Engineer: The target is a thioredoxin family protein: MALLEKKEKKEKKKSKEDGGASEDAPVKVLGIGCANCQRMEANVREAMAELGLDCDVGHVREMQRIAAYGVMSMPALVIGGKVVSSGKVLTKEEAKEILSKEVPA

The starting design is an 84-residue minibinder: SRLRRRMMRLYIRMFRNYMRDFYQYYLEKRAAGEASEEFIEDLIRQMEELMNFLIRKFEKNYGPSRRLRRRLRRMFRRFKRMVQ

Backbone model:
Amino acid sequence: MALLEKKEKKEKKKSKEDGGASEDAPVKVLGIGCANCQRMEANVREAMAELGLDCDVGHVREMQRIAAYGVMSMPALVIGGKVVSSGKVLTKEEAKEILSKEVPA
Amino acid sequence: SRLRRRMMRLYIRMFRNYMRDFYQYYLEKRAAGEASEEFIEDLIRQMEELMNFLIRKFEKNYGPSRRLRRRLRRMFRRFKRMVQ
């Protein structure tokens, strides 16, 4: 009985793992992993911490997924499915300004 | 047709910008001694997949375009030469 219940839970968890937290995250950084993309992500995370925002930050690295957002260049910032910045590395302060406008308290 | 031509130019510009970002990433990896043959092959494969994705997306929305296919394929061949 207990072993079968463990297997059933694994199967349900496995089938639900699609659309993981990084894909559903309200804040996403788009970039292939270069130095600029890493600096952008760090600045966004610092800005969120200073604003007291605990929401997940996703990082979309796959080229086709990035292109599907329609951005012209990387890195980019996506909030709530909307591209709010692209083609520049936001400073922490620039990211705070955008996050405070776009993420409801 | 004005919209179609404007969108074609946008797709070409998008592909060019992505090629630039990928080339910069390649240079970073090469400078770090991390641009193995496998890395370069994967980079080329991803750029080809992006090219095909952009062509397919454009043609779905705006109809077949030999000009777009020819232009992006030429750009992709240049990218391959630059990383090899």

How does it sit on the target?

Analyst: Every structure and outcome here is computed, and none is measured. The binder's first helix lies along the target's loops. Its Arg13, Met14 and Asn17 gather around target Met72, while its Tyr18 reaches target Met63, Ile66, Ala67, Val71 and Met74. Further along, binder Phe22, Tyr25 and Glu28 cover the target stretch from Ile32 to Ala35. The second helix rests Phe53 against a target helix.

Engineer: Taking that binder as the baseline, what does Glu28Arg + Phe53Tyr do?

Analyst: It is far inferior by the score. Glu28 normally touches target Cys34 and hydrogen-bonds to the Ala35 backbone, while Phe53 covers target Gln64, Ala67 and Ala68. The variant has no reliable placement. Reversing the charge at 28 could break that bond, but neither mutation is isolated.

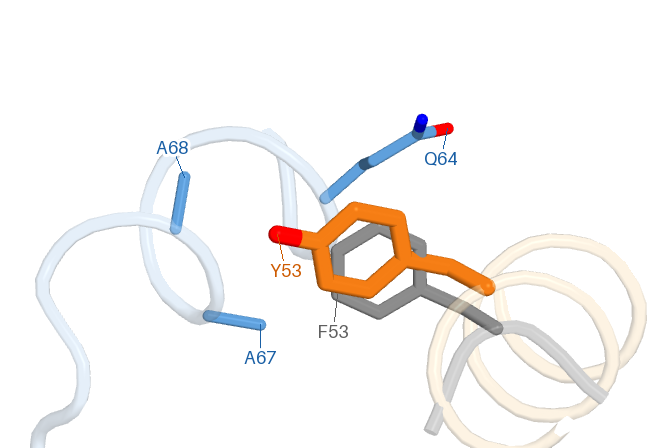
Phe53Tyr beside target Gln64, Ala67 and Ala68, with the old side chain gray, the new one orange and target residues blue. In every panel, a dashed line is a polar contact in that particular model; the text counts only contacts that most of the models share.

Engineer: And Asn17Val + Gln46Tyr + Lys57Gly?

Analyst: Far inferior by the score, with an uncertain pose. Valine cannot reproduce Asn17's hydrogen bond to the target Met72 backbone. Gln46 and Lys57 only graze target Met63 and Ala68 in the baseline, although glycine might loosen the second helix.

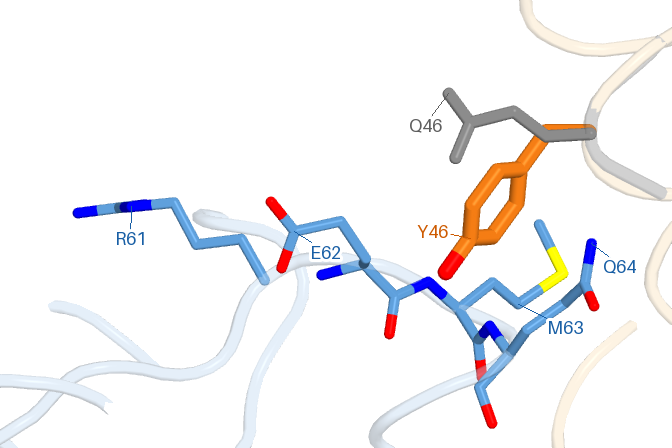
Gln46Tyr laid onto the baseline pose, near target Arg61 through Gln64.

Engineer: What about Met14Leu + Asp21Glu + Glu49Lys?

Analyst: That variant is inferior by the score. Leu14 keeps target Met72 but loses Gly70, and the longer Glu21 touches target Met74 without aspartate's bond to its backbone. Position 49 still just brushes target Gln64. Binder Tyr18 also stops packing against target Val71, suggesting a poorer fit along this loop.

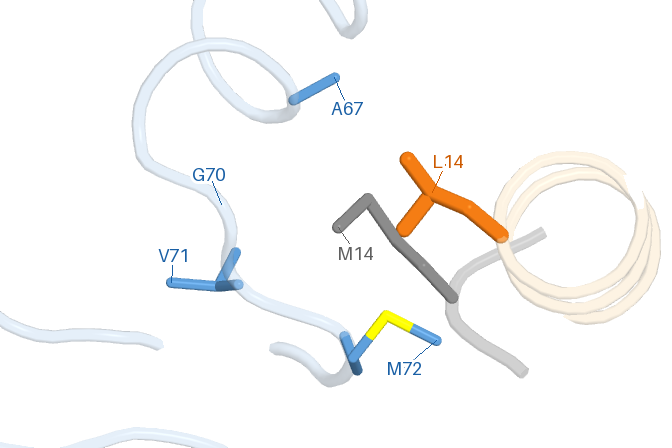
Met14Leu with target Ala67, Gly70, Val71 and Met72.

Engineer: How does Leu10Val + Asn17Leu + Gln46Leu fare?

Analyst: By the score it is inferior, and its placement is doubtful. Leu10 and Gln46 have only glancing contacts to lose, with target Met72 and Met63. Removing Asn17's hydrogen-bonding amide is a plausible cause.

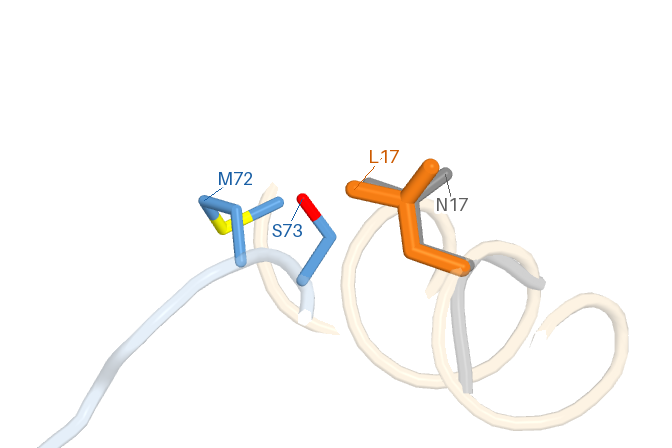
Asn17Leu laid onto the baseline pose, beside target Met72 and Ser73.

Engineer: Tyr25Ile + Gln46Phe?

Analyst: The pair is far inferior by the score. Tyr25's ring lies against target Ile32 and Cys34, and branched isoleucine may cover them poorly. Phenylalanine also adds bulk near target Met63. Without a dependable pose, both explanations are tentative.

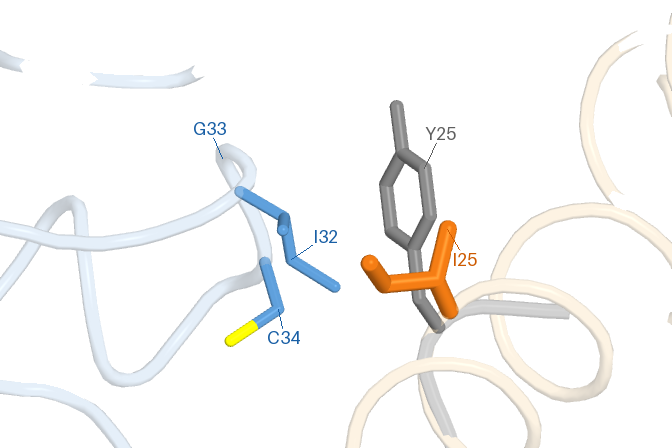
Tyr25Ile laid onto the baseline pose, with target Ile32, Gly33 and Cys34.

Engineer: What comes of Phe22Leu + Glu28Phe + Gln46Val?

Analyst: An inferior design by the score. Leu22 retains target Ile32 and Met63, and Val46 settles against that methionine. However, Phe28 gives up both target Cys34 and the Ala35 backbone bond, and binder Tyr18 loses target Ile66. Those losses may outweigh the added packing.

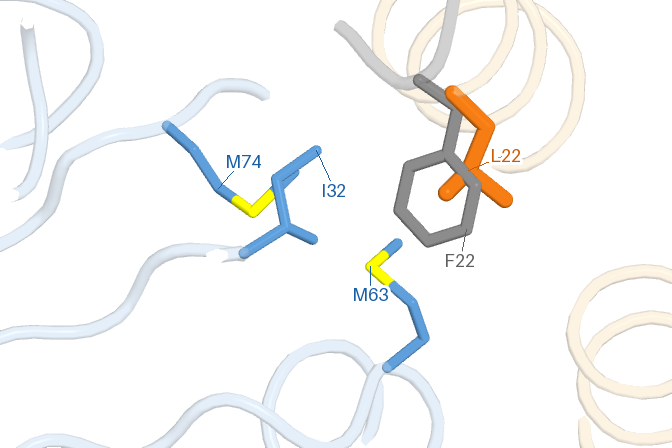
Phe22Leu among target Ile32, Met63 and Met74.

Engineer: And Glu28Ala + Gln46Phe?

Analyst: It is far inferior by the score and cannot be placed with confidence. Alanine lacks the carboxylate that bonds to target Ala35. Still, Gln46Phe has now accompanied two large drops, so either mutation could be responsible.

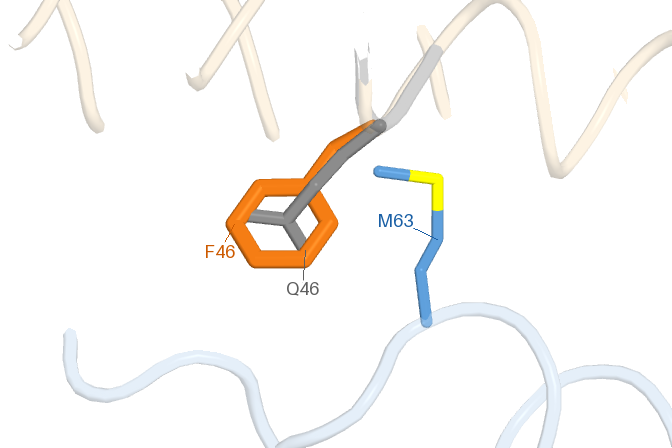
Gln46Phe laid onto the baseline pose, beside target Met63.

Engineer: What does Asp21Ser + Tyr25Phe give?

Analyst: This variant is superior by the score and becomes the baseline. The binder shifts, and Phe25 adds target Gly33 to the ring's contacts with Ile32 and Cys34. Ser21 gives up the bond to the target Met74 backbone, only skimming that residue and Ile32. A smaller side chain may let the helix settle differently, though the two mutations are not separated.

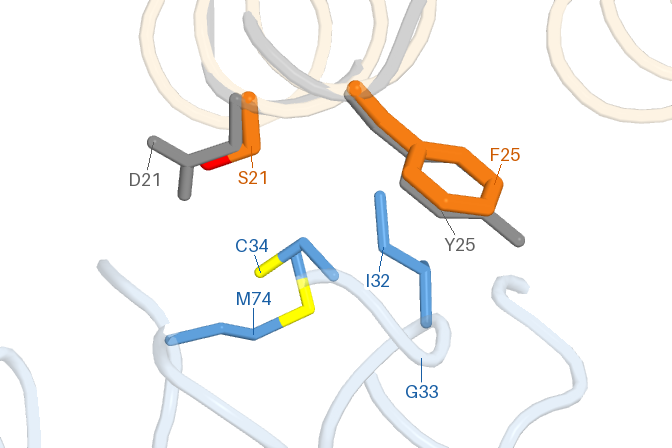
Asp21Ser + Tyr25Phe near target Ile32, Gly33, Cys34 and Met74, with the old binder laid onto the new pose.

Engineer: From there, Met14Ile + Glu49Asp?

Analyst: Far inferior by the score. The pose moves, and Ile14 holds target Met72 but not Gly70, while position 49 remains marginal at target Gln64. Methionine's flexible, unbranched chain may follow this loop better.

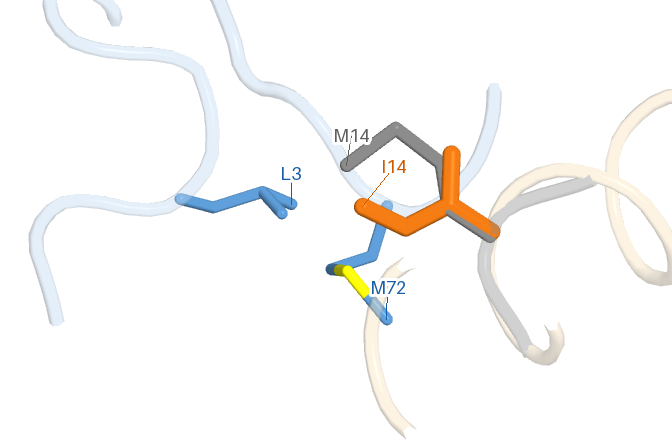
Met14Ile near target Leu3 and Met72, with the old binder laid onto the new pose.

Engineer: How about Leu10Gln + Ile55Leu?

Analyst: The score is about level, so the baseline stays. Gln10 loosens leucine's contact with target Met72, and neither residue at 55 engages the target steadily. Position 10 seems peripheral.

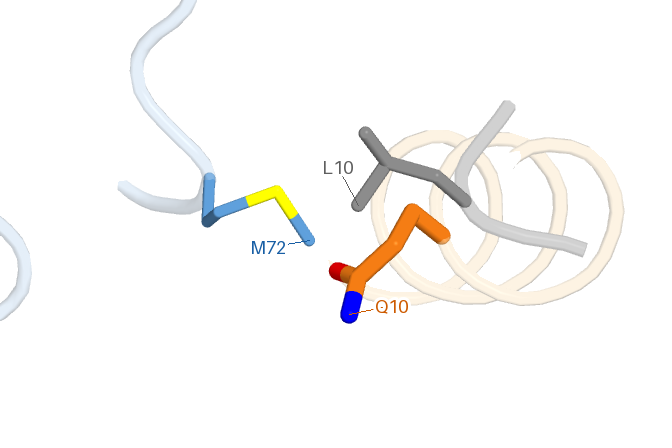
Leu10Gln beside target Met72.

Engineer: Gln46Pro + Ile55Val + Lys57Phe?

Analyst: Together they are inferior by the score. Position 46 loses its light touch on target Arg61 through Met63, 57 leaves target Ala68, and 55 stays uninvolved. As the binder shifts, its Leu50 gains target Met63, but its Met14 and Phe53 lose target Gly70 and Ala68, respectively. Proline may distort the second helix.

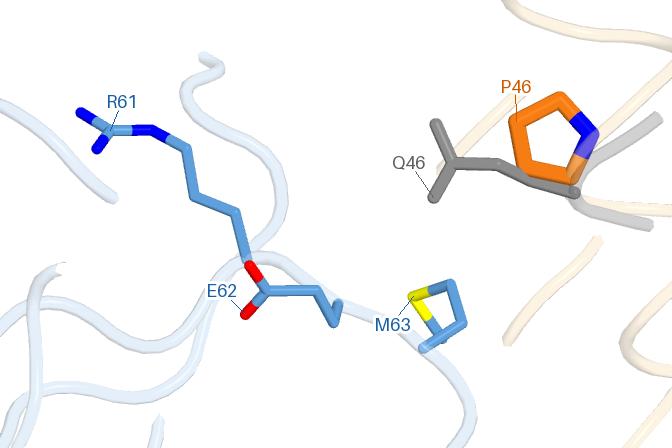
Gln46Pro with target Arg61, Glu62 and Met63.

Engineer: What does Phe22Lys do?

Analyst: It is superior by the score and is carried forward. Lysine still lies against target Ile32 and Met63, presumably through its hydrocarbon stem. The pose adjusts: binder Asn17 hydrogen-bonds to target Ser73, and binder Glu28 and Met47 gain packing against target Ala35 and Met63, respectively. Removing the rigid ring may make room for this.

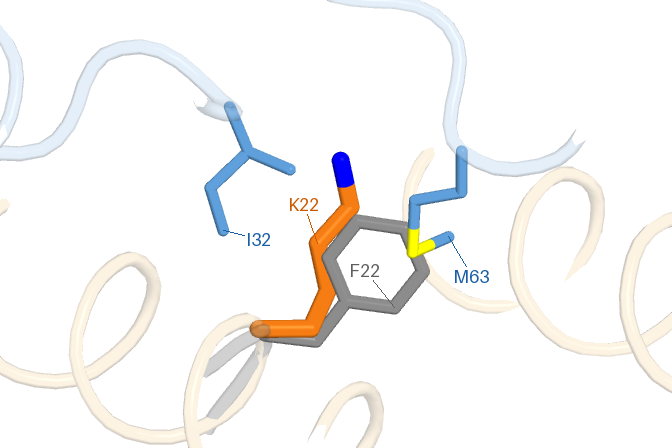
Phe22Lys near target Ile32 and Met63, with the old binder laid onto the new pose.

Engineer: And Phe25Tyr?

Analyst: Essentially tied by the score, so Phe25 stays. Both rings cover target Ile32, Gly33 and Cys34. The hydroxyl seems unimportant here, hinting that Asp21Ser mattered in the earlier pair, although the background differs.

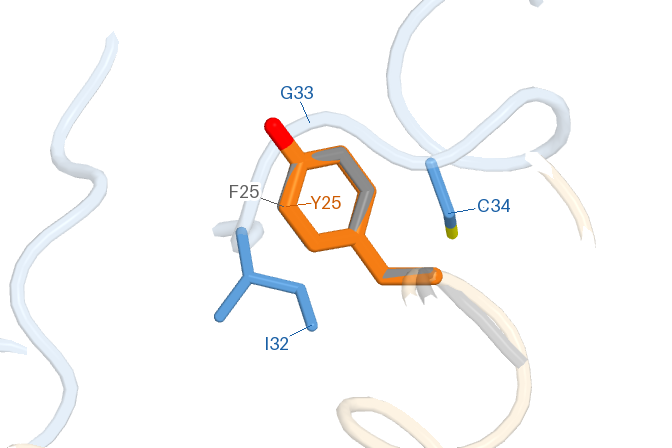
Phe25Tyr near target Ile32, Gly33 and Cys34, with the old binder laid onto the new pose.

Engineer: How does Met14Val + Ser21Leu compare?

Analyst: By the score it is far inferior, with no trustworthy pose. In this baseline Met14 spans target Ala67, Gly70 and Met72, probably beyond valine's reach. Leucine might also crowd target Ile32 and Met74, which Ser21 merely skims.

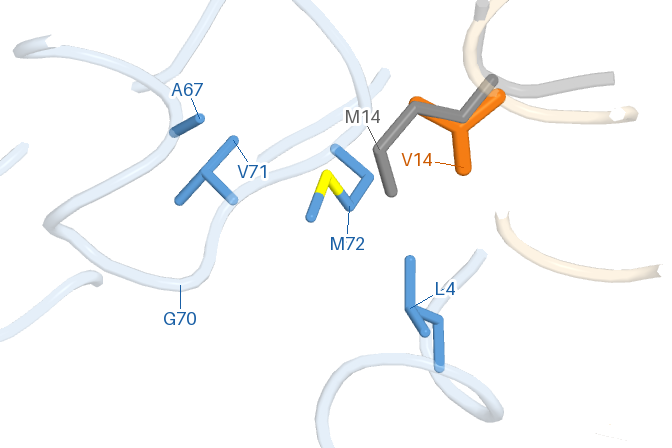
Met14Val with target Ala67, Gly70, Val71 and Met72.

Engineer: What about Tyr11Leu + Lys22Ala + Phe25His?

Analyst: That combination is far superior by the score and becomes the baseline. Leu11 drops tyrosine's hydrogen bond to target Glu8, Ala22 hardly reaches target Ile32 and Met63, and His25 keeps target Ile32 and Cys34 but loses Gly33. Binder Gln46 gains a bond to the target Met63 backbone. Small, helix-favoring alanine may ease the fit, but the contacts do not fully explain so large a gain, and no single mutation can take the credit.

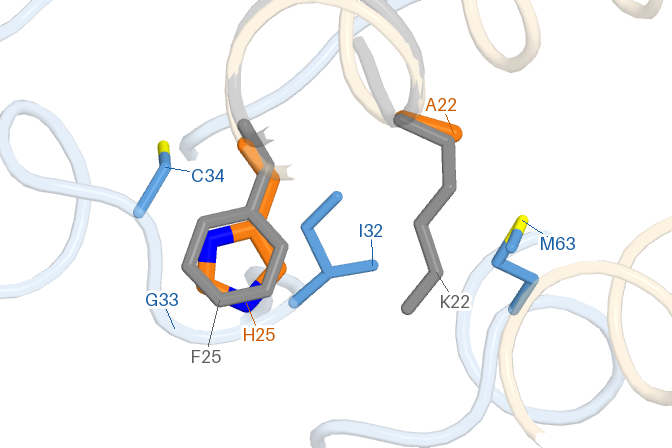
Lys22Ala + Phe25His with target Ile32, Gly33, Cys34 and Met63.

Engineer: Tyr18Gln + His25Phe?

Analyst: Far inferior by the score. Tyr18 nestles among target Met63, Ile66, Ala67, Val71 and Met74, bonding to the Ala67 and Val71 backbones. Glutamine retains only the Met74 contact. Phe25 regains target Gly33, so losing tyrosine's ring and hydroxyl looks the likelier cause.

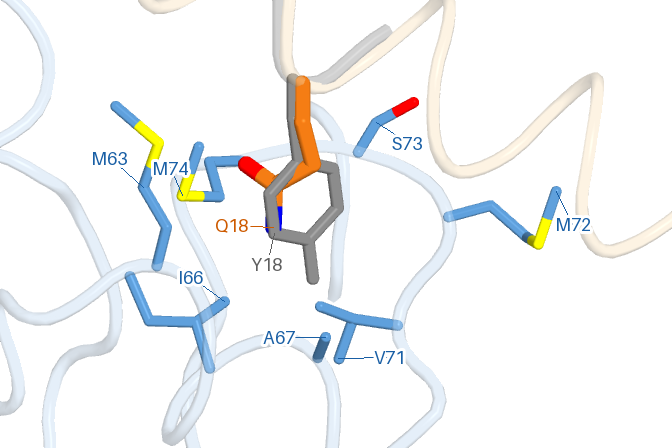
Tyr18Gln among target Met63, Ile66, Ala67, Val71 and Met74.

Engineer: What happens with Leu11Val?

Analyst: The score hardly changes, and Leu11 is kept. Neither side chain has a lasting target contact, which is consistent with that tolerance.

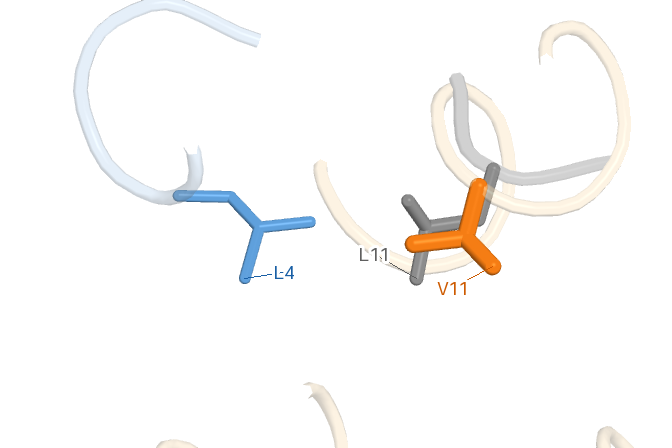
Leu11Val with target Leu4.

Engineer: And Phe53Tyr alone?

Analyst: It is on a par with the baseline by the score and is not adopted. Either ring covers target Gln64, Ala67 and Ala68. That points toward Glu28Arg as the trouble in their earlier pairing, though on a different baseline.

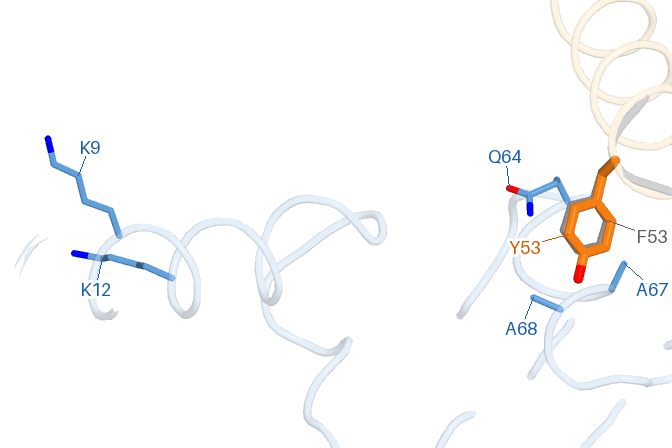
Phe53Tyr with target Lys9, Lys12, Gln64, Ala67 and Ala68.

Engineer: How does Met14Leu + Asn17Leu + Phe53Trp fare?

Analyst: It is far inferior by the score. Leu14 again loses target Gly70. Leu17 trades the bond to the target Met72 backbone and the Ser73 contact for simple packing against Met72. Trp53 keeps phenylalanine's partners, and binder Leu43 gains target Met63, so the first-helix losses seem the more probable cause.

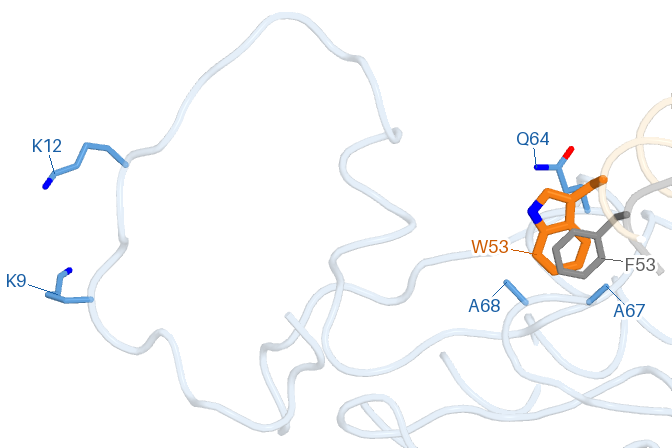
Phe53Trp with target Lys9, Lys12, Gln64, Ala67 and Ala68.

Engineer: Which design is best overall?

Analyst: The one carrying Tyr11Leu + Asp21Ser + Phe22Ala + Tyr25His. It is far superior to the start by the score, and its predicted interface is confident.

Its sequence is: SRLRRRMMRLLIRMFRNYMRSAYQHYLEKRAAGEASEEFIEDLIRQMEELMNFLIRKFEKNYGPSRRLRRRLRRMFRRFKRMVQ

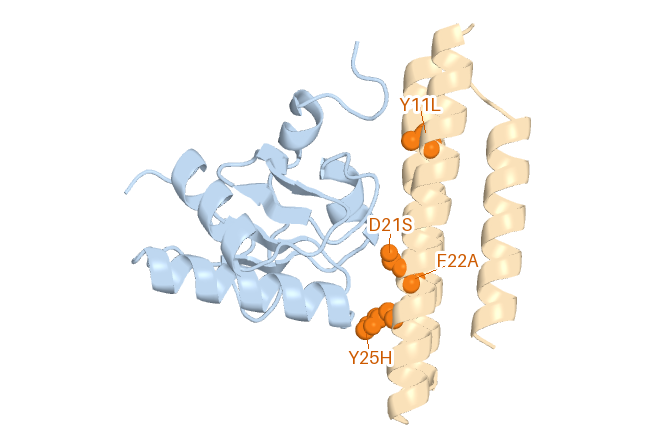
The final complex, with the target pale blue, the binder pale orange and side chains that differ from the start as orange spheres.

Engineer: So what does this target want from a binder?

Analyst: The predictions favor nonpolar packing around target Met63 and Met72, combined with hydrogen bonds to exposed target backbone. Binder Tyr18 supplies both at the center. Beside it, they favor a flexible Met14 reaching target Gly70 and Met72, and an Asn17 amide bonding to that loop. Binder Leu10 and Arg13 also flank target Met72.

Further along the helix, they favor small residues at 21 and 22, a ring at 25 against target Ile32 and Cys34, and Glu28 bonding to target Ala35. On the second helix, Gln46, Met47 and Leu50 surround target Met63, while phenylalanine or tyrosine suits position 53.

They disfavor variants with branched residues at 14, nonpolar ones at 17, or replacements for Tyr18, Glu28 or Gln46. Those mutations always come with others, so each warning is an inference. Extra contacts alone do not ensure better predicted binding: the best design gives some up at 21 and 22 while holding the target's backbone through 17, 18, 28 and 46.